# Side-chain chemistry at a minibinder interface with a multi-ubiquitin protein

An exposed β-sheet poses a mixed chemical problem: a binder must cover nonpolar surface without stranding nearby charges away from water. The site considered here, on a multi-ubiquitin domain-containing protein from Hyphomicrobiales, combined aromatic, polar and charged side chains across strands and adjoining loops.

Target sequence: MANPNADTVEIFVNTQPHHVSKGEISHADLVKIAYGVVGEEVRGYSVTYERGPNPDKPDDVLPFGGSIKVKKDMRFDVFPTGRS

Starting 76-residue minibinder: SRDLLRRVGEEIGRAFEAAYPEEARTLTALELIDAAAPAISEAVEDLRRRGLVNDPDAKAIVIGSFLRYIRRRRAQ

Here is the predicted structure of the unmutated complex.
Amino acid sequence: MANPNADTVEIFVNTQPHHVSKGEISHADLVKIAYGVVGEEVRGYSVTYERGPNPDKPDDVLPFGGSIKVKKDMRFDVFPTGRS
Amino acid sequence: SRDLLRRVGEEIGRAFEAAYPEEARTLTALELIDAAAPAISEAVEDLRRRGLVNDPDAKAIVIGSFLRYIRRRRAQ
Repeated sequence: MANPNADTVEIFVNTQPHHVSKGEISHADLVKIAYGVVGEEVRGYSVTYERGPNPDKPDDVLPFGGSIKVKKDMRFDVFPTGRS
Repeated sequence: SRDLLRRVGEEIGRAFEAAYPEEARTLTALELIDAAAPAISEAVEDLRRRGLVNDPDAKAIVIGSFLRYIRRRRAQ
């Protein structure tokens, strides 16, 4: 049961593969993965995704302060959008 | 609505691909965003000025839809 790789899924963050734990991943987690940024500066970044877990809206924004259930082969784009 | 913003992003992607076909096939996501930034910013600001959008995530939605259009085209 507790196999380190058996409890992870592969996702892509800015085209780079990452293995992350099954469960939820947050906006802040993804900004840290993509740019190494933490704290209040995280607010200056946006996260969008494709192949998400909601079949009605598989491609959407993950807002600041939000989290989403990880699904194998999700593609996240993390990019600076300025101060708003 | 977010559907309007997604359509705008797709239209910007279509226009970008028509004008810069090699760049649409080869640029990284950050390079694509930098190249399309004037068009994206102008489109979002215009919609806000006209009262058609008040979503605080408007720019992110347009950028995401633009990138998804480009990526879908690369896969074809």

All structures and binding changes were computed by a prediction model, not measured. Each variant was made from the best design so far, termed the baseline, and all mutations were in the binder.

## Helices 3 and 4 and the target sheet

With D57P, A60G and R71H, the predicted interaction was undermined, and the starting design remained the baseline. Neither design had a reliable placement on the target, so contacts could not explain the loss. Proline may have constrained the loop, or glycine loosened helix 4, where histidine also replaced a positive charge.

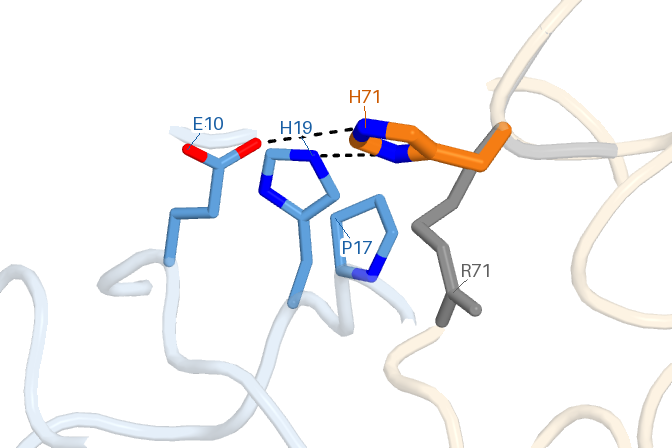
R71H near target E10, P17 and H19, with the old binder overlaid on the new pose (old side chain gray, new orange, target residues blue). In every panel, a dashed line is a polar contact in that particular model; the text goes by what most predictions agree on, which may be fewer bonds.

Per the model, binding moved upward after A29I, which entered the baseline. The binder now adopted a well-defined position, with I29 of helix 3 resting against target N14. The larger, branched side chain probably supplied packing surface that alanine lacked.

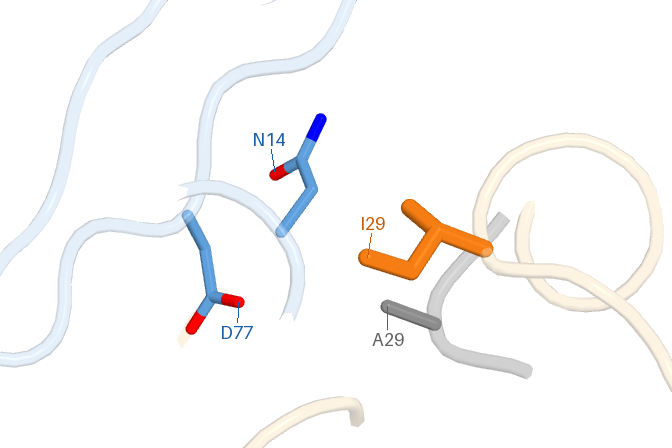
A29I with target N14 and D77.

The variant carrying A60L, G64T and R68Y showed a large loss in predicted affinity and was discarded. Along helix 4, A60 had packed against target F79, G64 had grazed target T48, D77 and F79, and R68 had lain against target E50. The placement became uncertain. Added bulk on this close-fitting face may have held the helix off the sheet, although no mutation was isolated.

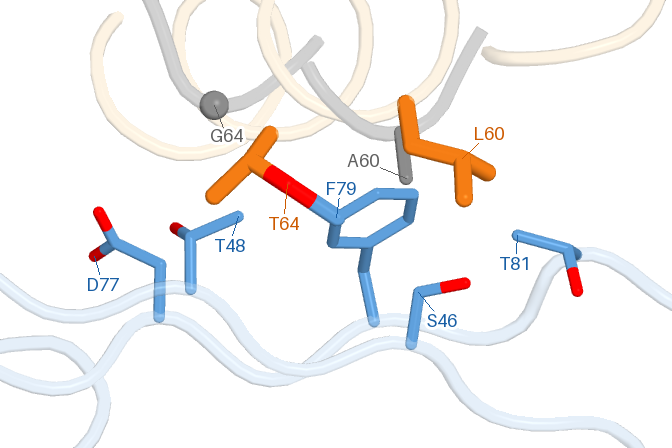
A60L and G64T with target S46, T48, D77, F79 and T81.

Modelling S41A suggested essentially unchanged binding, and serine stayed. Neither side chain at this helix 3 position made a persistent target contact, so the hydroxyl apparently contributed little.

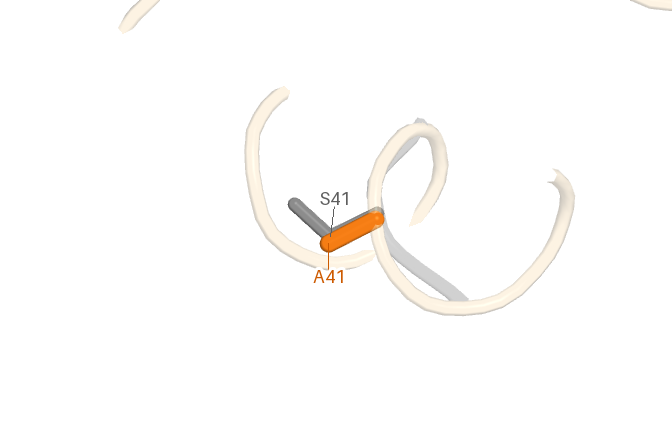
S41A, with no target residue close enough to show.

The predicted effect of L67A on binding was detrimental, so leucine was kept. L67 of helix 4 had packed against target F79, and the variant could not be placed reliably. Shortening the side chain to a methyl group probably removed useful hydrophobic cover from the ring.

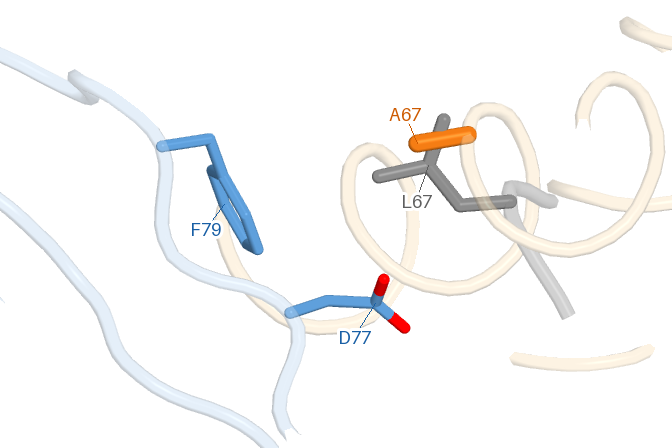
L67A with target D77 and F79.

The K59Y variant was predicted to bind about as strongly as the baseline and was not retained. Neither lysine nor tyrosine at this helix 4 position engaged the target steadily, consistent with the neutral result.

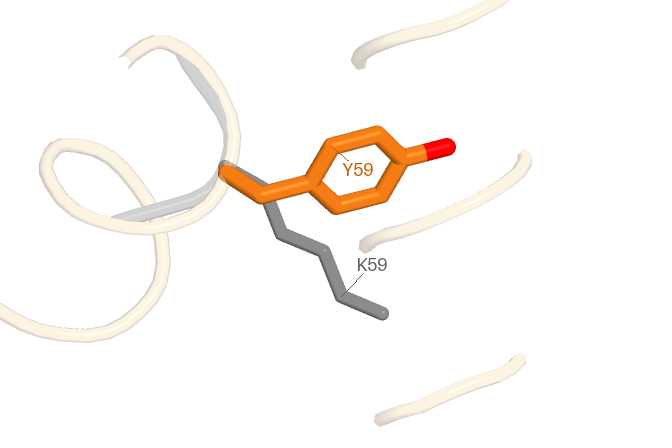
K59Y, with no target residue in drawing range.

Due to L30S and A75R, the modelled interaction was weakened, and both were dropped. L30 of helix 3 had contacted target Y35 and P80, whereas A75 of helix 4 had no regular partner. The variant lacked a dependable pose. Lost nonpolar packing at position 30 was a plausible cause, but could not be separated from the added charge.

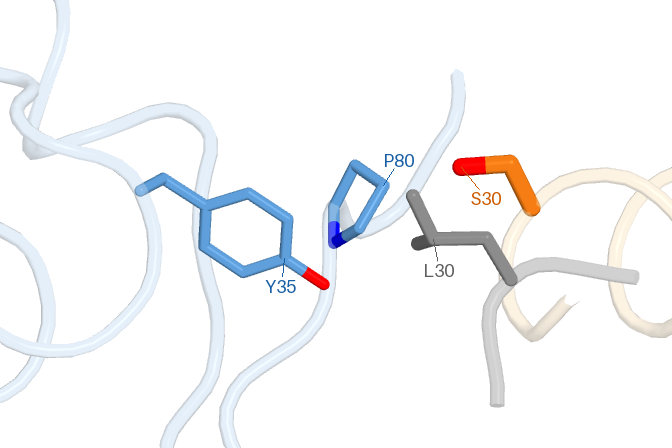
L30S with target Y35 and P80.

## The charged end of helix 4

Per the model, binding moved neither up nor down after R72D, leaving the baseline in place. R72 had only brushed target E50. Aspartate made no lasting contact, while binder R68 gained a salt bridge to E50, which may have offset any cost of the charge reversal.

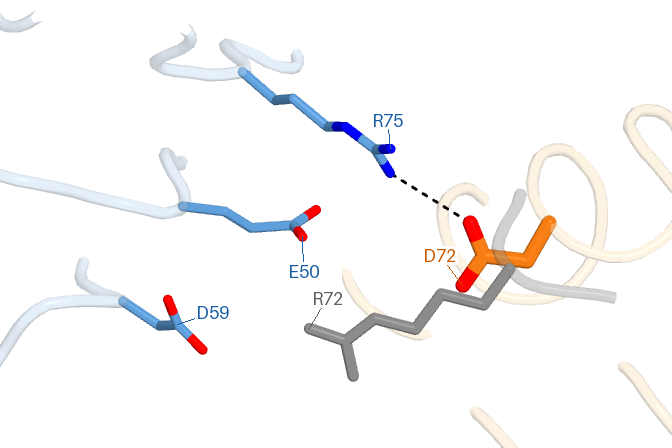
R72D with target E50, D59 and R75.

The variant combining I63R and R71N suffered a large loss in computed affinity and was rejected. I63 had packed against target F79, and R71 had formed salt bridges with target E50 and D77, despite the like charge of target R75 nearby. No reliable pose remained. Putting a charge into a hydrophobic contact and removing one from an acidic patch could both have contributed.

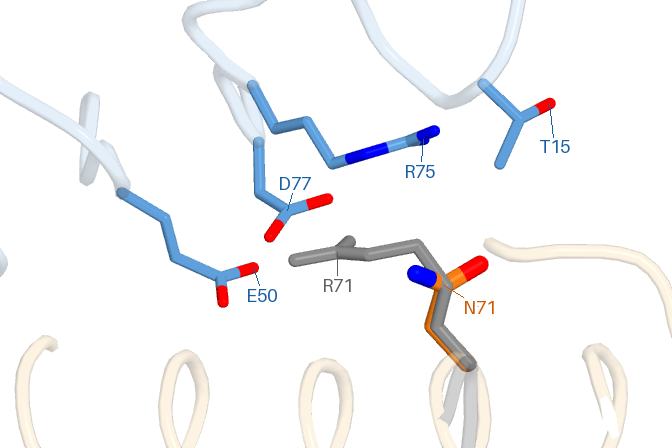
R71N overlaid on the earlier design's pose, with target T15, E50, R75 and D77.

Modelling R68N suggested poorer binding, so arginine stayed. R68 had rested against target E50, and with asparagine the binder's position became uncertain. The short, neutral amide presumably lacked the reach or charge suited to this acidic surface.

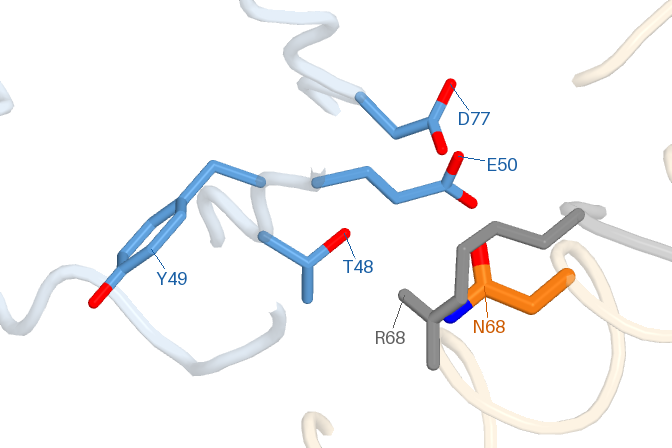
R68N with target T48, Y49, E50 and D77.

## The binder's body and the face over target F79

The predicted effect of I12V together with L27G was favorable, and both joined the baseline. Neither position 12 in helix 1 nor position 27 in a loop touched the target consistently, before or after. The contacts therefore left the gain unexplained, though the helices may have settled differently.

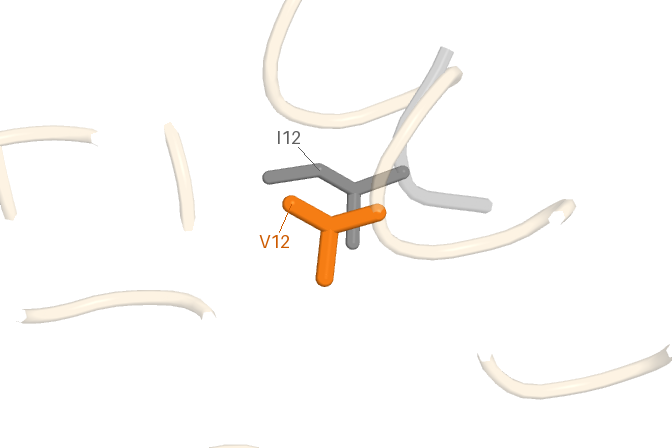
I12V, with no target residue near enough to draw.

The I33V variant was predicted to bind more strongly than the baseline and replaced it. Both side chains packed against target F79 from helix 3, but binder L67 now also met target D77, and binder R71 packed against target R75. Removing a methyl group may have let helix 4 sit closer in this background.

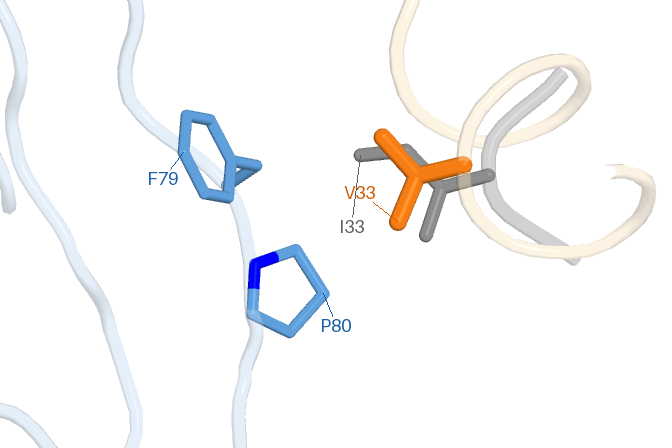
I33V with target F79 and P80.

Due to L30K, P56E and I63L, the computed interaction was severely undermined, and none was kept. Lysine gave up the contacts of L30 with target Y35 and P80, while loop position 56 remained unengaged. L63 still met target F79, but binder L67 lost its contact with target D77. As with L30S, a polar replacement at position 30 was a suspect, again confounded by accompanying mutations.

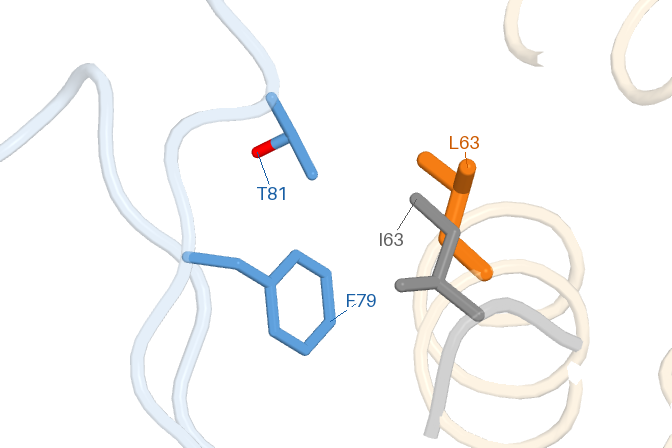
I63L with target F79 and T81.

## Around the target's C-terminal segment

Per the model, binding moved downward when K59Y was made in the current baseline, which therefore stood. K59 now lightly touched target T81, whereas tyrosine found no stable partner. That small lost contact may partly explain why a previously neutral mutation carried a cost.

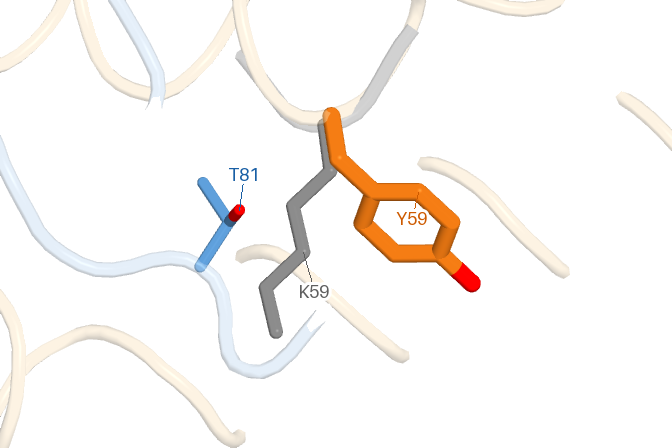
K59Y with target T81.

The variant with V33I, K59Y and I63M showed a gain in predicted affinity and became the baseline. Where lysine had skimmed target T81, Y59 packed against target F79, T81 and G82. The restored I33 and the new M63 maintained contact with F79, while binder L30 lost contact with target P80. Flexible methionine or the larger isoleucine may have helped seat the tyrosine, but their contributions were not separated.

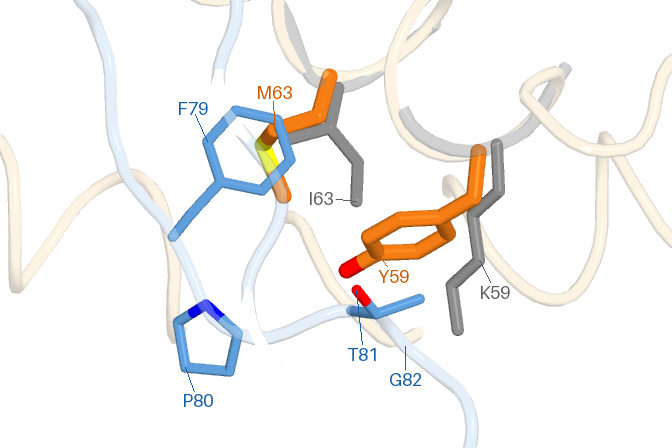
K59Y and I63M with target F79, P80, T81 and G82.

Modelling Y59F suggested about the same binding, and tyrosine was retained. Phenylalanine preserved the contacts with target F79, T81 and G82, and binder A60 gained one with target V61. The ring thus appeared to matter more than its hydroxyl.

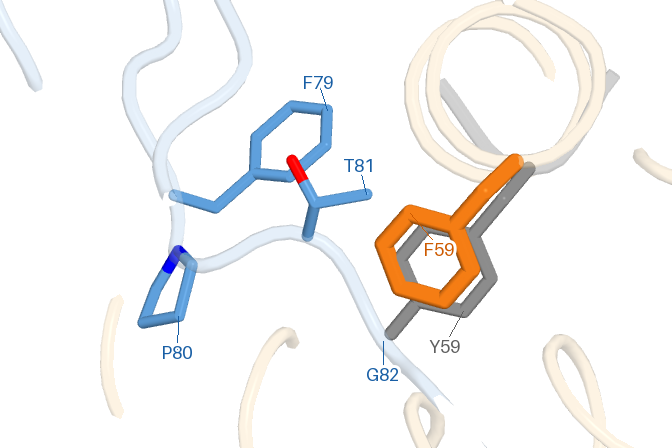
Y59F with target F79, P80, T81 and G82.

The combined effect of R2A, S41A and D57N on predicted binding was favorable, and all were carried forward. S41 had only grazed target G82, whereas A41 packed against target R83 and S84. Loop residue 57 stayed against target V61, now joined by binder A60. Salt bridges from R2 of helix 1 to target D60 and from binder R68 to target D59 disappeared, so both seemed dispensable. Neutralizing position 57 near this acidic target loop may have helped. S41A alone had earlier been neutral, and no single mutation could be credited.

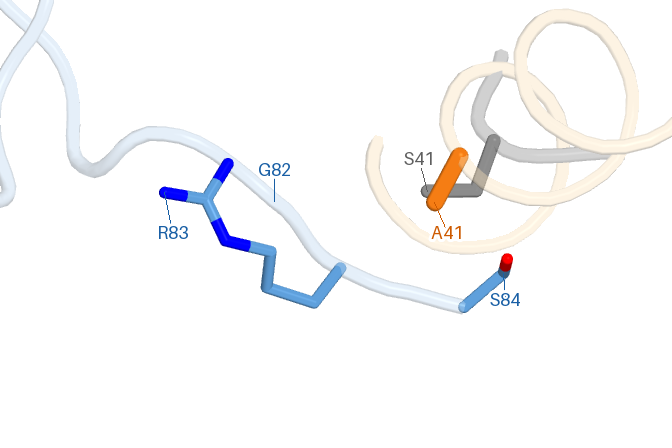
S41A with target G82, R83 and S84.

The variant pairing A41D with Y59F was predicted to bind about as strongly as the baseline and was not adopted. In place of alanine's packing, D41 lay against target G82 and hydrogen-bonded to the backbone of target R83 and S84, with further hydrogen bonding to S84. Binder V44 also reached S84, and F59 preserved the tyrosine's contacts. The cost of desolvating aspartate may have cancelled the benefit of the new bonds.

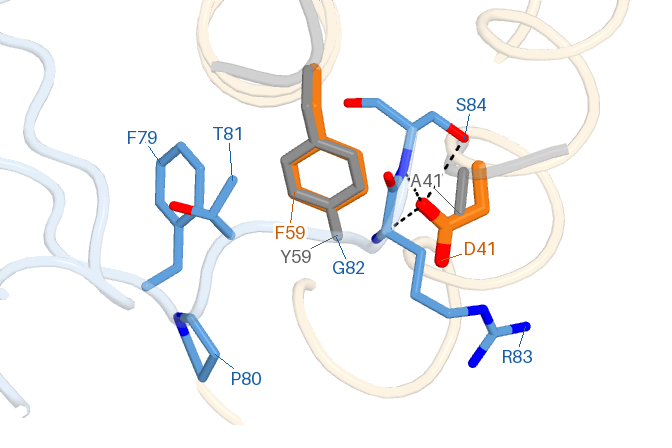
Y59F and A41D with target F79, P80, T81, G82, R83 and S84.

## The interface as a whole

The best design carried R2A, I12V, L27G, A29I, S41A, D57N, K59Y and I63M. It had a confidently modelled interface and was predicted to bind far better than the starting design.

Final sequence: SADLLRRVGEEVGRAFEAAYPEEARTGTILELIDAAAPAIAEAVEDLRRRGLVNDPNAYAIVMGSFLRYIRRRRAQ

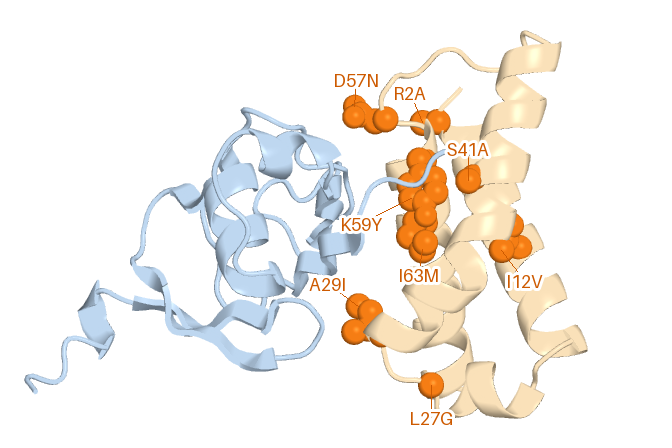
The final complex, with the target pale blue, the binder pale orange and side chains that differ from the start as orange spheres.

The predictions favored a hydrophobic cluster around target F79, built from binder I33, A60, M63 and L67 and an aromatic ring at position 59. Tyrosine and phenylalanine served about equally there, but the ring engaged only alongside I33 and M63. Isoleucine was preferred to alanine at position 29, where it covered target N14, T15 and D77.

At the acidic patch, the predictions favored arginines, with R68 against target E50 and D59 and R71 bridging target E50 and D77. At the edges, binder N57 met target V61, while binder A41 and E45 rested on the target's C-terminus, where extra hydrogen bonds brought no evident gain.

The predictions disfavored shortening L67 or R68. Less certainly, because these mutations came in groups, they also argued against bulk at binder positions 60 and 64, polar residues at 30, charge at 63 and loss of arginine at 71.